# Shaping a minibinder against Hfq

The target is Hfq from Paenibacillus sp. YN15, an RNA chaperone. Its binding site consists mostly of β-strands, bordered by loops and a short helix.

Target sequence: MILLQEHQLSRLRKERSVCTIITINGARMKGVIDHFDKYVVLISESSGRSNMIFKHAISTIVEEKTKATKTSNHGGK

Starting binder, 87 residues: SSPEVIKEILDLAKKAVEEAKNAPKNKPLRVVQPGGSITMSFDEMKEFGELTIKAAKNGILDNWSEENLQELRSLLRVMIILAKRNQ

The predicted pose of the binder on its target:
Amino acid sequence: MILLQEHQLSRLRKERSVCTIITINGARMKGVIDHFDKYVVLISESSGRSNMIFKHAISTIVEEKTKATKTSNHGGK
Amino acid sequence: SSPEVIKEILDLAKKAVEEAKNAPKNKPLRVVQPGGSITMSFDEMKEFGELTIKAAKNGILDNWSEENLQELRSLLRVMIILAKRNQ
């Protein structure tokens, strides 16, 4: 399951897919994954607010059916 | 203790301080952990970087676990990315 999470994160970032991250405390953050590494996920909301989320705080990542557009320029970061 | 990781943390903290100086002061970011979340500004990111530099130079990080050092390194890298994107 953890190995599949890294594959999911990589795809969601590359595709600029809108997703919702649900924390173990039940908080929900909706946006596009801009970056991740072994310990942290960076998700940007449509409002422009950035969230640095420690992976051990994540309960579930839910992919939205609607994707963000124009992902090509972000692929370089 | 891992001297190589601590040296890298020192270098990253210096870079985070530099990048945060050039980012908008009023743009908040949020850090989310199991116990909850905090909101910080790029000014507070700069202060965090400065404290990290001091901790590394004074030997405070020598007593940190390898996992905590790796988490700190990761956090600093993401802070740098955020600061650069908001310049």

Every binding outcome below, like every structure, is computed rather than measured.

The binder's first strand pairs with the backbone of target Ser50, Met52 and Phe54. Its third helix covers a hydrophobic patch around target Leu42 and Met52, also reaching Tyr39 and the acidic Asp34 and Asp37. Each design mutates the baseline, meaning the best binder so far, initially the starting sequence.

## Design 1: N68G/Q70H

In the binder's third helix, Asn68 makes no steady target contact, while Gln70 rests against target Tyr39. The pair brings a large predicted gain and becomes the baseline. Gly68 also lacks steady contact, and His70 still meets Tyr39. An imidazole may suit that aromatic neighbor better than an amide, but the two mutations' effects cannot be separated.

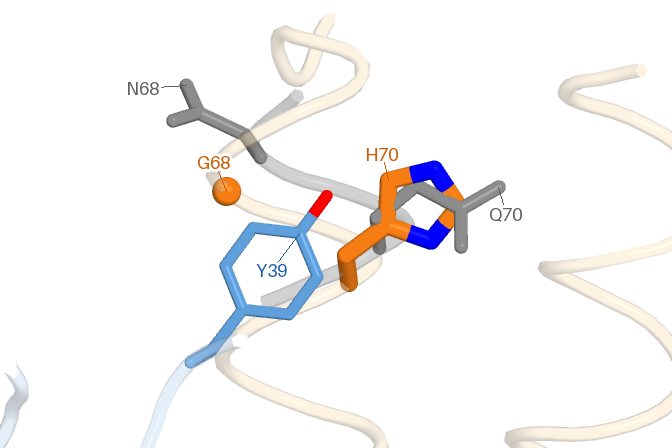
Q70H and N68G with target Tyr39; old side chains are gray, new ones orange and target residues blue. Dashes in these pictures mark polar contacts in a single prediction; the description keeps to bonds found in a majority of the models.

## Design 2: R30H/L75W

Binder Arg30 pairs with the backbone of target Ser50 and Met52 and touches Asn51; binder Leu75 lies against Met52. A large predicted loss follows, with no reliable bound arrangement. Tryptophan may be too bulky here, or histidine may unsettle the strand.

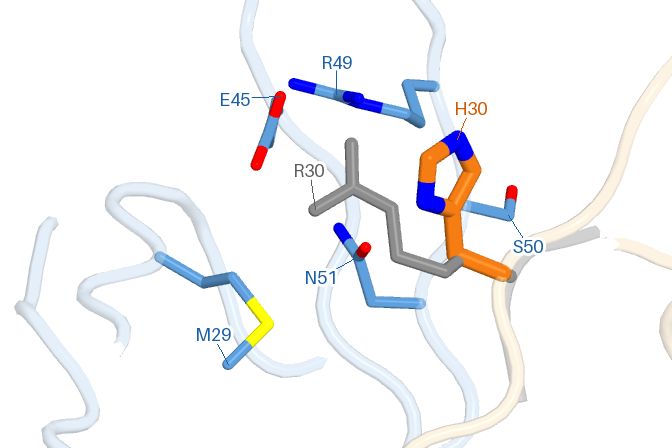
R30H with target Met29, Arg49, Ser50 and Asn51.

## Design 3: L29Q/L75V

The binder's Leu29, on the first strand, touches target Ser50, and its Leu75 touches target Met52. The result is a large predicted loss, and the binder cannot be placed confidently. Both mutations remove hydrophobic surface, and valine also favors helices less than leucine does.

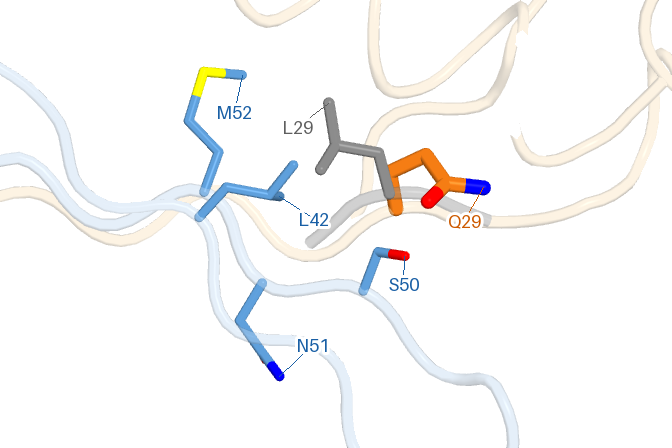
L29Q with target Leu42, Ser50, Asn51 and Met52.

## Design 4: P34K/E71D

Binder Pro34, in a loop, meets target Ile24, His56 and Ala57. Binder Glu71 touches target Tyr39 and Phe54 and hydrogen-bonds to His56. This design gives a predicted loss. Lys34 retains proline's neighbors, but Asp71 keeps only Phe54, suggesting that the shorter acid cannot reach its other partners.

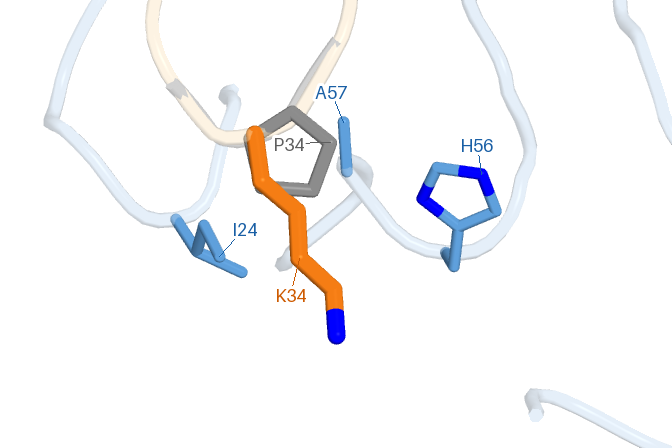
P34K with target Ile24, His56 and Ala57.

## Design 5: Q33A/P34K

Binder Gln33 lies against target Phe54, and binder Pro34 against target Ile24, His56 and Ala57. A predicted gain makes this the new baseline. Ala33 and Lys34 keep those contacts, and Lys34 adds a backbone hydrogen bond to target Asn25, perhaps because the loop is freer without proline. Neither mutation earns sole credit, but E71D now looks the likelier cause of the previous loss.

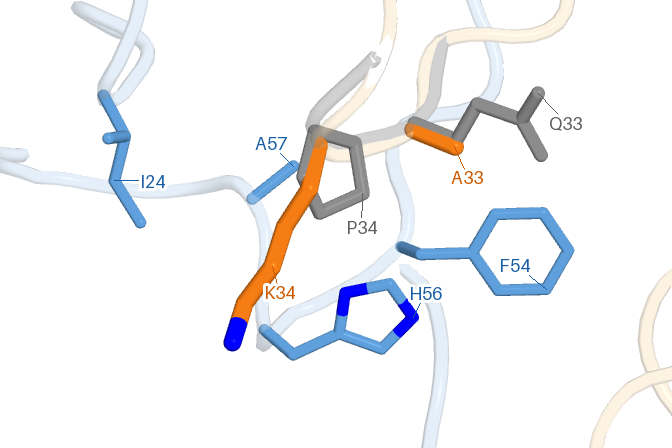
P34K and Q33A with target Ile24, Phe54, His56 and Ala57.

## Design 6: V32S/S74N

Binder Val32 pairs with the backbone of target Met52 and Phe54 and contacts Ile53. Binder Ser74 hydrogen-bonds to target Asp37 and touches Val40. The predicted loss is large, leaving the complex uncertain. Serine probably supports the strand less well than hydrophobic, β-branched valine, while asparagine may crowd the helix contact.

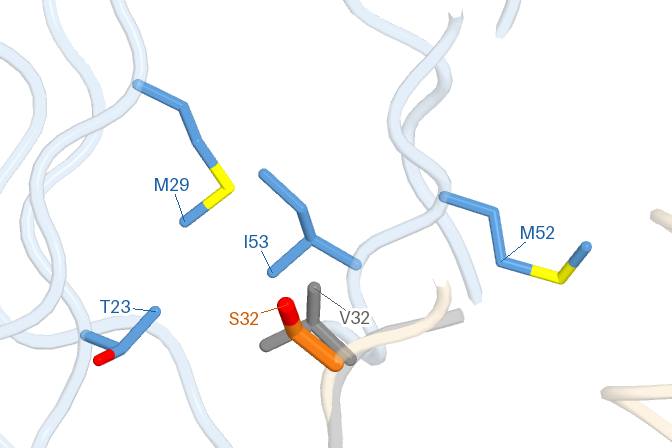
V32S with target Thr23, Met29, Met52 and Ile53.

## Design 7: S74D/R85E

Binder Ser74 bonds to target Asp37, and binder Arg85 forms a salt bridge with target Asp34. Replacing both produces a large predicted loss. No dependable binding geometry emerges, but charge repulsion is plausible: each new carboxylate would face a target aspartate.

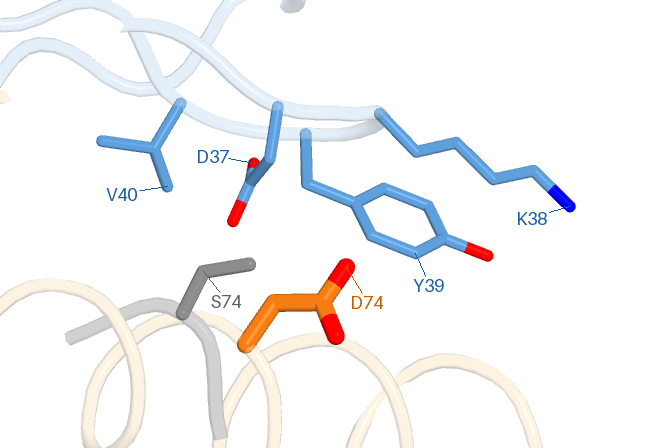
S74D with target Asp37, Lys38, Tyr39 and Val40.

## Design 8: L29K/E71S

Binder Leu29 contacts target Ser50, while binder Glu71 spans target Tyr39, Phe54 and His56. The outcome is a large predicted loss, with the binder's placement unresolved. Lysine may bring charge where a nonpolar group fits, and serine is probably too short to replace glutamate.

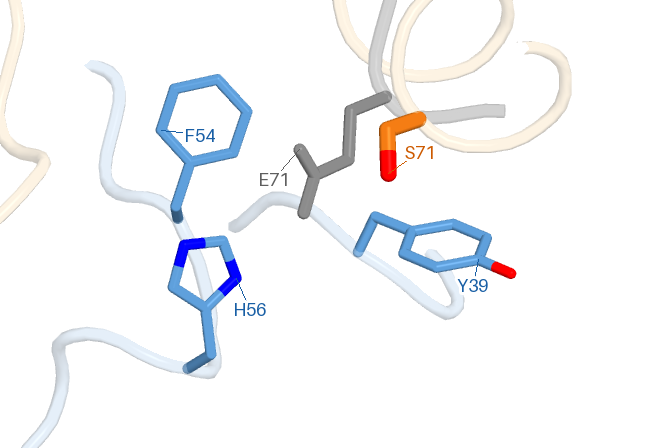
E71S with target Tyr39, Phe54 and His56.

## Design 9: N26D/A33Y

Asn26, in a binder loop, has no steady target partner; binder Ala33 touches target Phe54. Predicted binding is essentially unchanged, so the baseline stays. Asp26 gains no partner and Tyr33 still meets Phe54, suggesting room for a ring without a clear benefit.

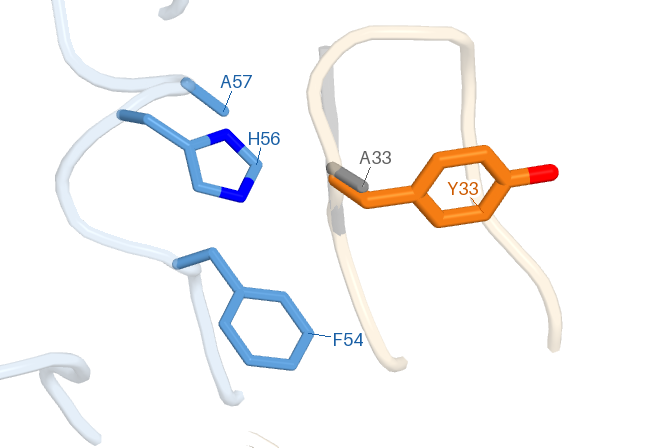
A33Y with target Phe54, His56 and Ala57.

## Design 10: H70R/V78I

Binder His70 rests on target Tyr39, and binder Val78 on target Leu42 and Met52. Together the mutations give a predicted loss. These contacts persist and Ile78 also reaches target His35, but binder Val31 leaves target Phe54. The extra bulk may shift the fit, or arginine may suit Tyr39 less well.

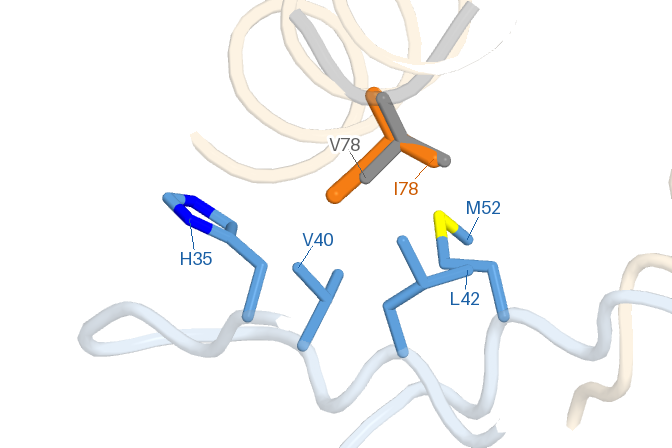
V78I with target His35, Val40, Leu42 and Met52.

## Design 11: L29M/G35P

Binder Leu29 touches target Ser50, while the binder's loop residue Gly35 grazes target Asn25. A predicted loss results. Met29 adds target Met52, and Pro35 makes a backbone hydrogen bond to Asn25, yet binder Val31 loses target Phe54 and the helix contacts rearrange. Local additions may come at the expense of the wider fit.

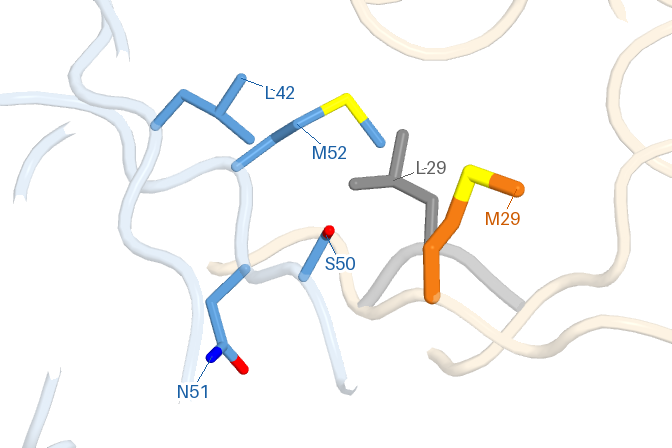
L29M with target Leu42, Ser50, Asn51 and Met52.

## Design 12: A33Y/N58S

Binder Ala33 sits against target Phe54; Asn58, in the binder's second helix, has no steady target contact. The pair yields a predicted loss. Tyr33 keeps Phe54, Ser58 finds no partner, and binder Val32 picks up target Met29. These contacts do not explain the result.

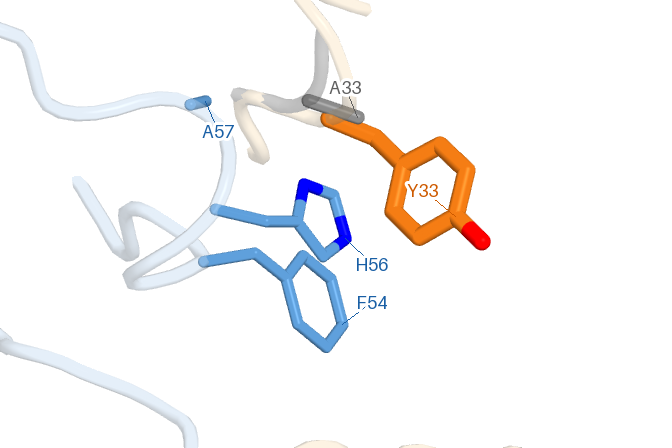
A33Y beside target Phe54, His56 and Ala57.

## Design 13: R30E/S74L

Binder Arg30 pairs with the target strand close to the like-charged target Arg49, and binder Ser74 bonds to target Asp37. This design shows a large predicted loss and no trustworthy complex. Glutamate might be expected to attract Arg49, but leucine adds bulk and cannot make serine's hydrogen bond, which could outweigh any benefit.

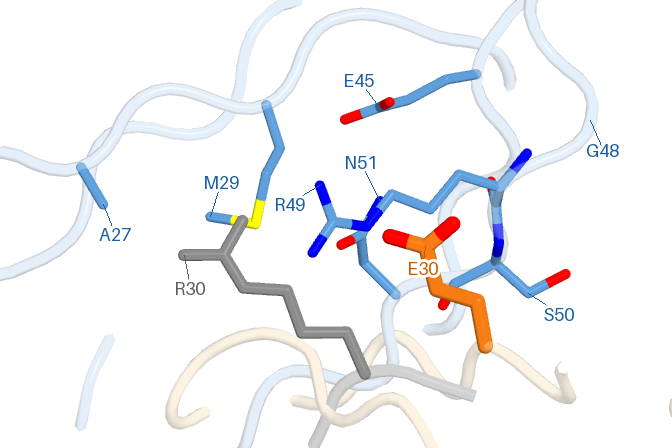
R30E laid onto the baseline's pose, with target Met29, Glu45, Arg49 and Asn51.

## Design 14: S74A/L75F

Binder Ser74 contacts target Asp37 and Val40, and neighboring Leu75 contacts target Met52. Here the outcome is a predicted loss. Ala74 keeps Val40 and Phe75 keeps Met52, but the Asp37 hydrogen bond disappears. The missing hydroxyl is a likely cost, although the larger ring may contribute.

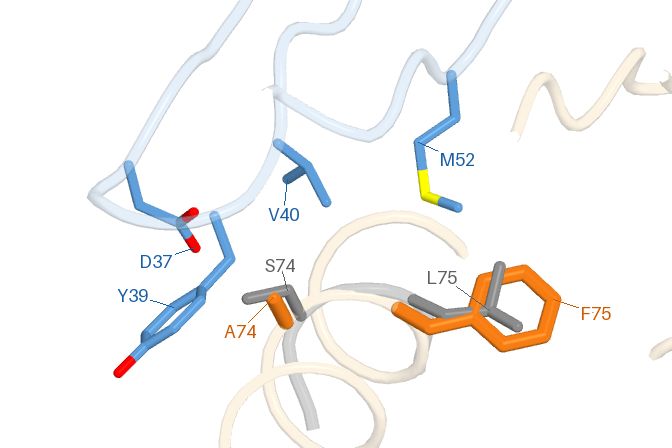
S74A and L75F with target Asp37, Tyr39, Val40 and Met52.

## Design 15: A33Y/H70E

The binder's Ala33 and His70 touch target Phe54 and Tyr39, respectively. Mutating them brings a large predicted loss. Both contacts survive, and Glu70 even hydrogen-bonds to Tyr39. Since the other A33Y designs fare better, suspicion falls on Glu70, whose charge may be unwelcome next to binder Glu71 and the target loop carrying Asp37.

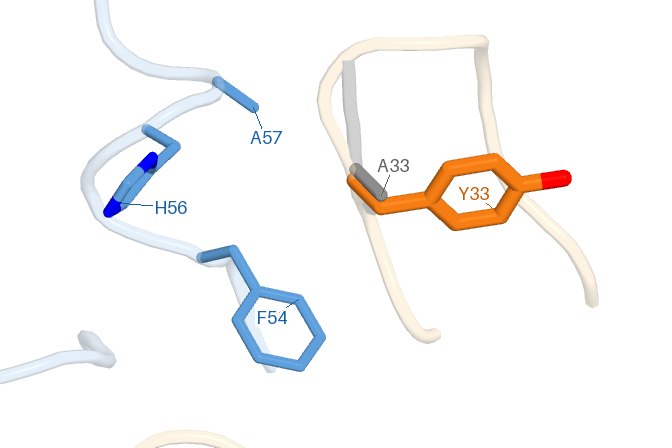
A33Y near target Phe54, His56 and Ala57.

## Design 16: E71V/R85K

Binder Glu71 engages target Tyr39, Phe54 and His56, while binder Arg85 forms its salt bridge with target Asp34. A large predicted loss follows. Lys85 preserves the bridge and adds a hydrogen bond to target Ser44, though it no longer packs against Asp34. Val71 retains only Tyr39, making it the likelier cause.

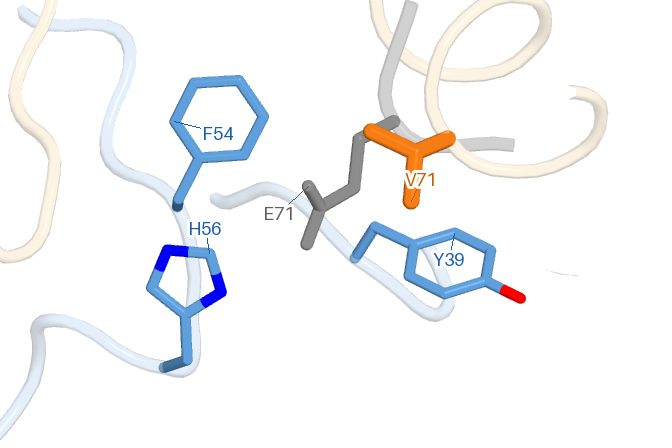
E71V with target Tyr39, Phe54 and His56.

## Design 17: T39V/E67R

Thr39, on the binder's second strand, lacks steady target contact, and binder Glu67 only brushes target Tyr39. The prediction stays about level, and the baseline is retained. Val39 remains without a partner, while Arg67 reaches target His56, a peripheral contact that apparently adds little.

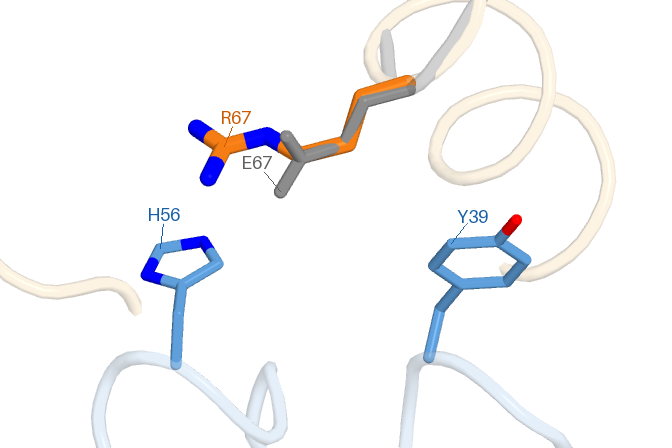
E67R with target Tyr39 and His56.

## Design 18: V32T/G36S

Binder Val32 pairs with the target strand and touches its Ile53; binder Gly36 lightly contacts target Asn25. The predicted loss is large. Thr32 keeps valine's contacts and adds target Met29, while Ser36 has no steady partner. Binder Val31 loses target Phe54, and binder Lys34 loses its Asn25 bond. Threonine's hydroxyl may suit these nonpolar surroundings poorly, or the adjoining loop may need glycine's flexibility.

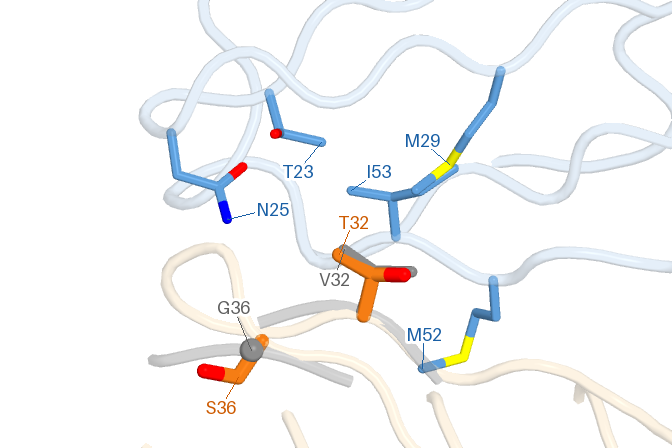
V32T and G36S with target Thr23, Asn25, Met29, Met52 and Ile53.

## The final binder: Q33A/P34K/N68G/Q70H

Design 5, which carries forward the mutations of Design 1, is the best overall. It has a confidently modelled interface and a large predicted gain over the start.

Final sequence: SSPEVIKEILDLAKKAVEEAKNAPKNKPLRVVAKGGSITMSFDEMKEFGELTIKAAKNGILDNWSEEGLHELRSLLRVMIILAKRNQ

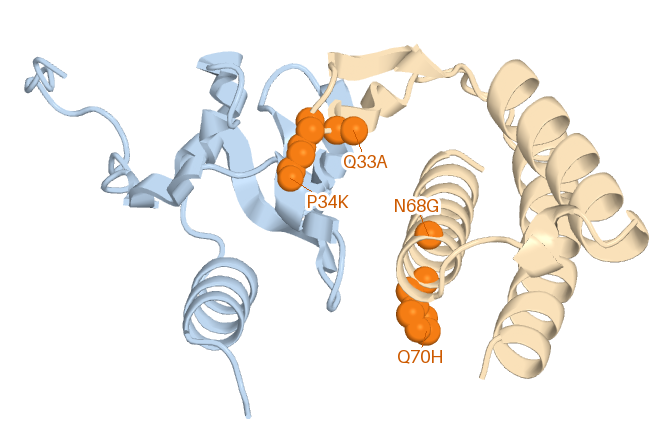
The final complex, with the target pale blue, the binder pale orange and side chains that differ from the start as orange spheres.

## What this target wants

The predictions favor a paired strand backed by a closely fitting helix, although preferences at single positions are inferred from double mutations. Binder Arg30 and Val32 supply the backbone pairing, with nonpolar Leu29, Val31 and Val32 lying against target Ser50, Phe54 and Ile53. Ala33 with Lys34, followed by the two glycines, is the favored way out of the strand.

On the binder's helix, the predictions favor histidine at 70 against target Tyr39, glutamate at 71 long enough to reach target His56, and a small hydroxyl at 74 for target Asp37. Moderately sized aliphatic side chains at 75 and 78 cover the target's Met52 and Leu42 patch, and arginine at 85 complements target Asp34.

The predictions argue against acids at binder positions 70, 74 and 85, polar side chains at 29 and 32, shorter ones at 71, and added bulk at 74, 75 and 78. They favor preserving the fit of strand and helix together over adding a contact that disturbs it.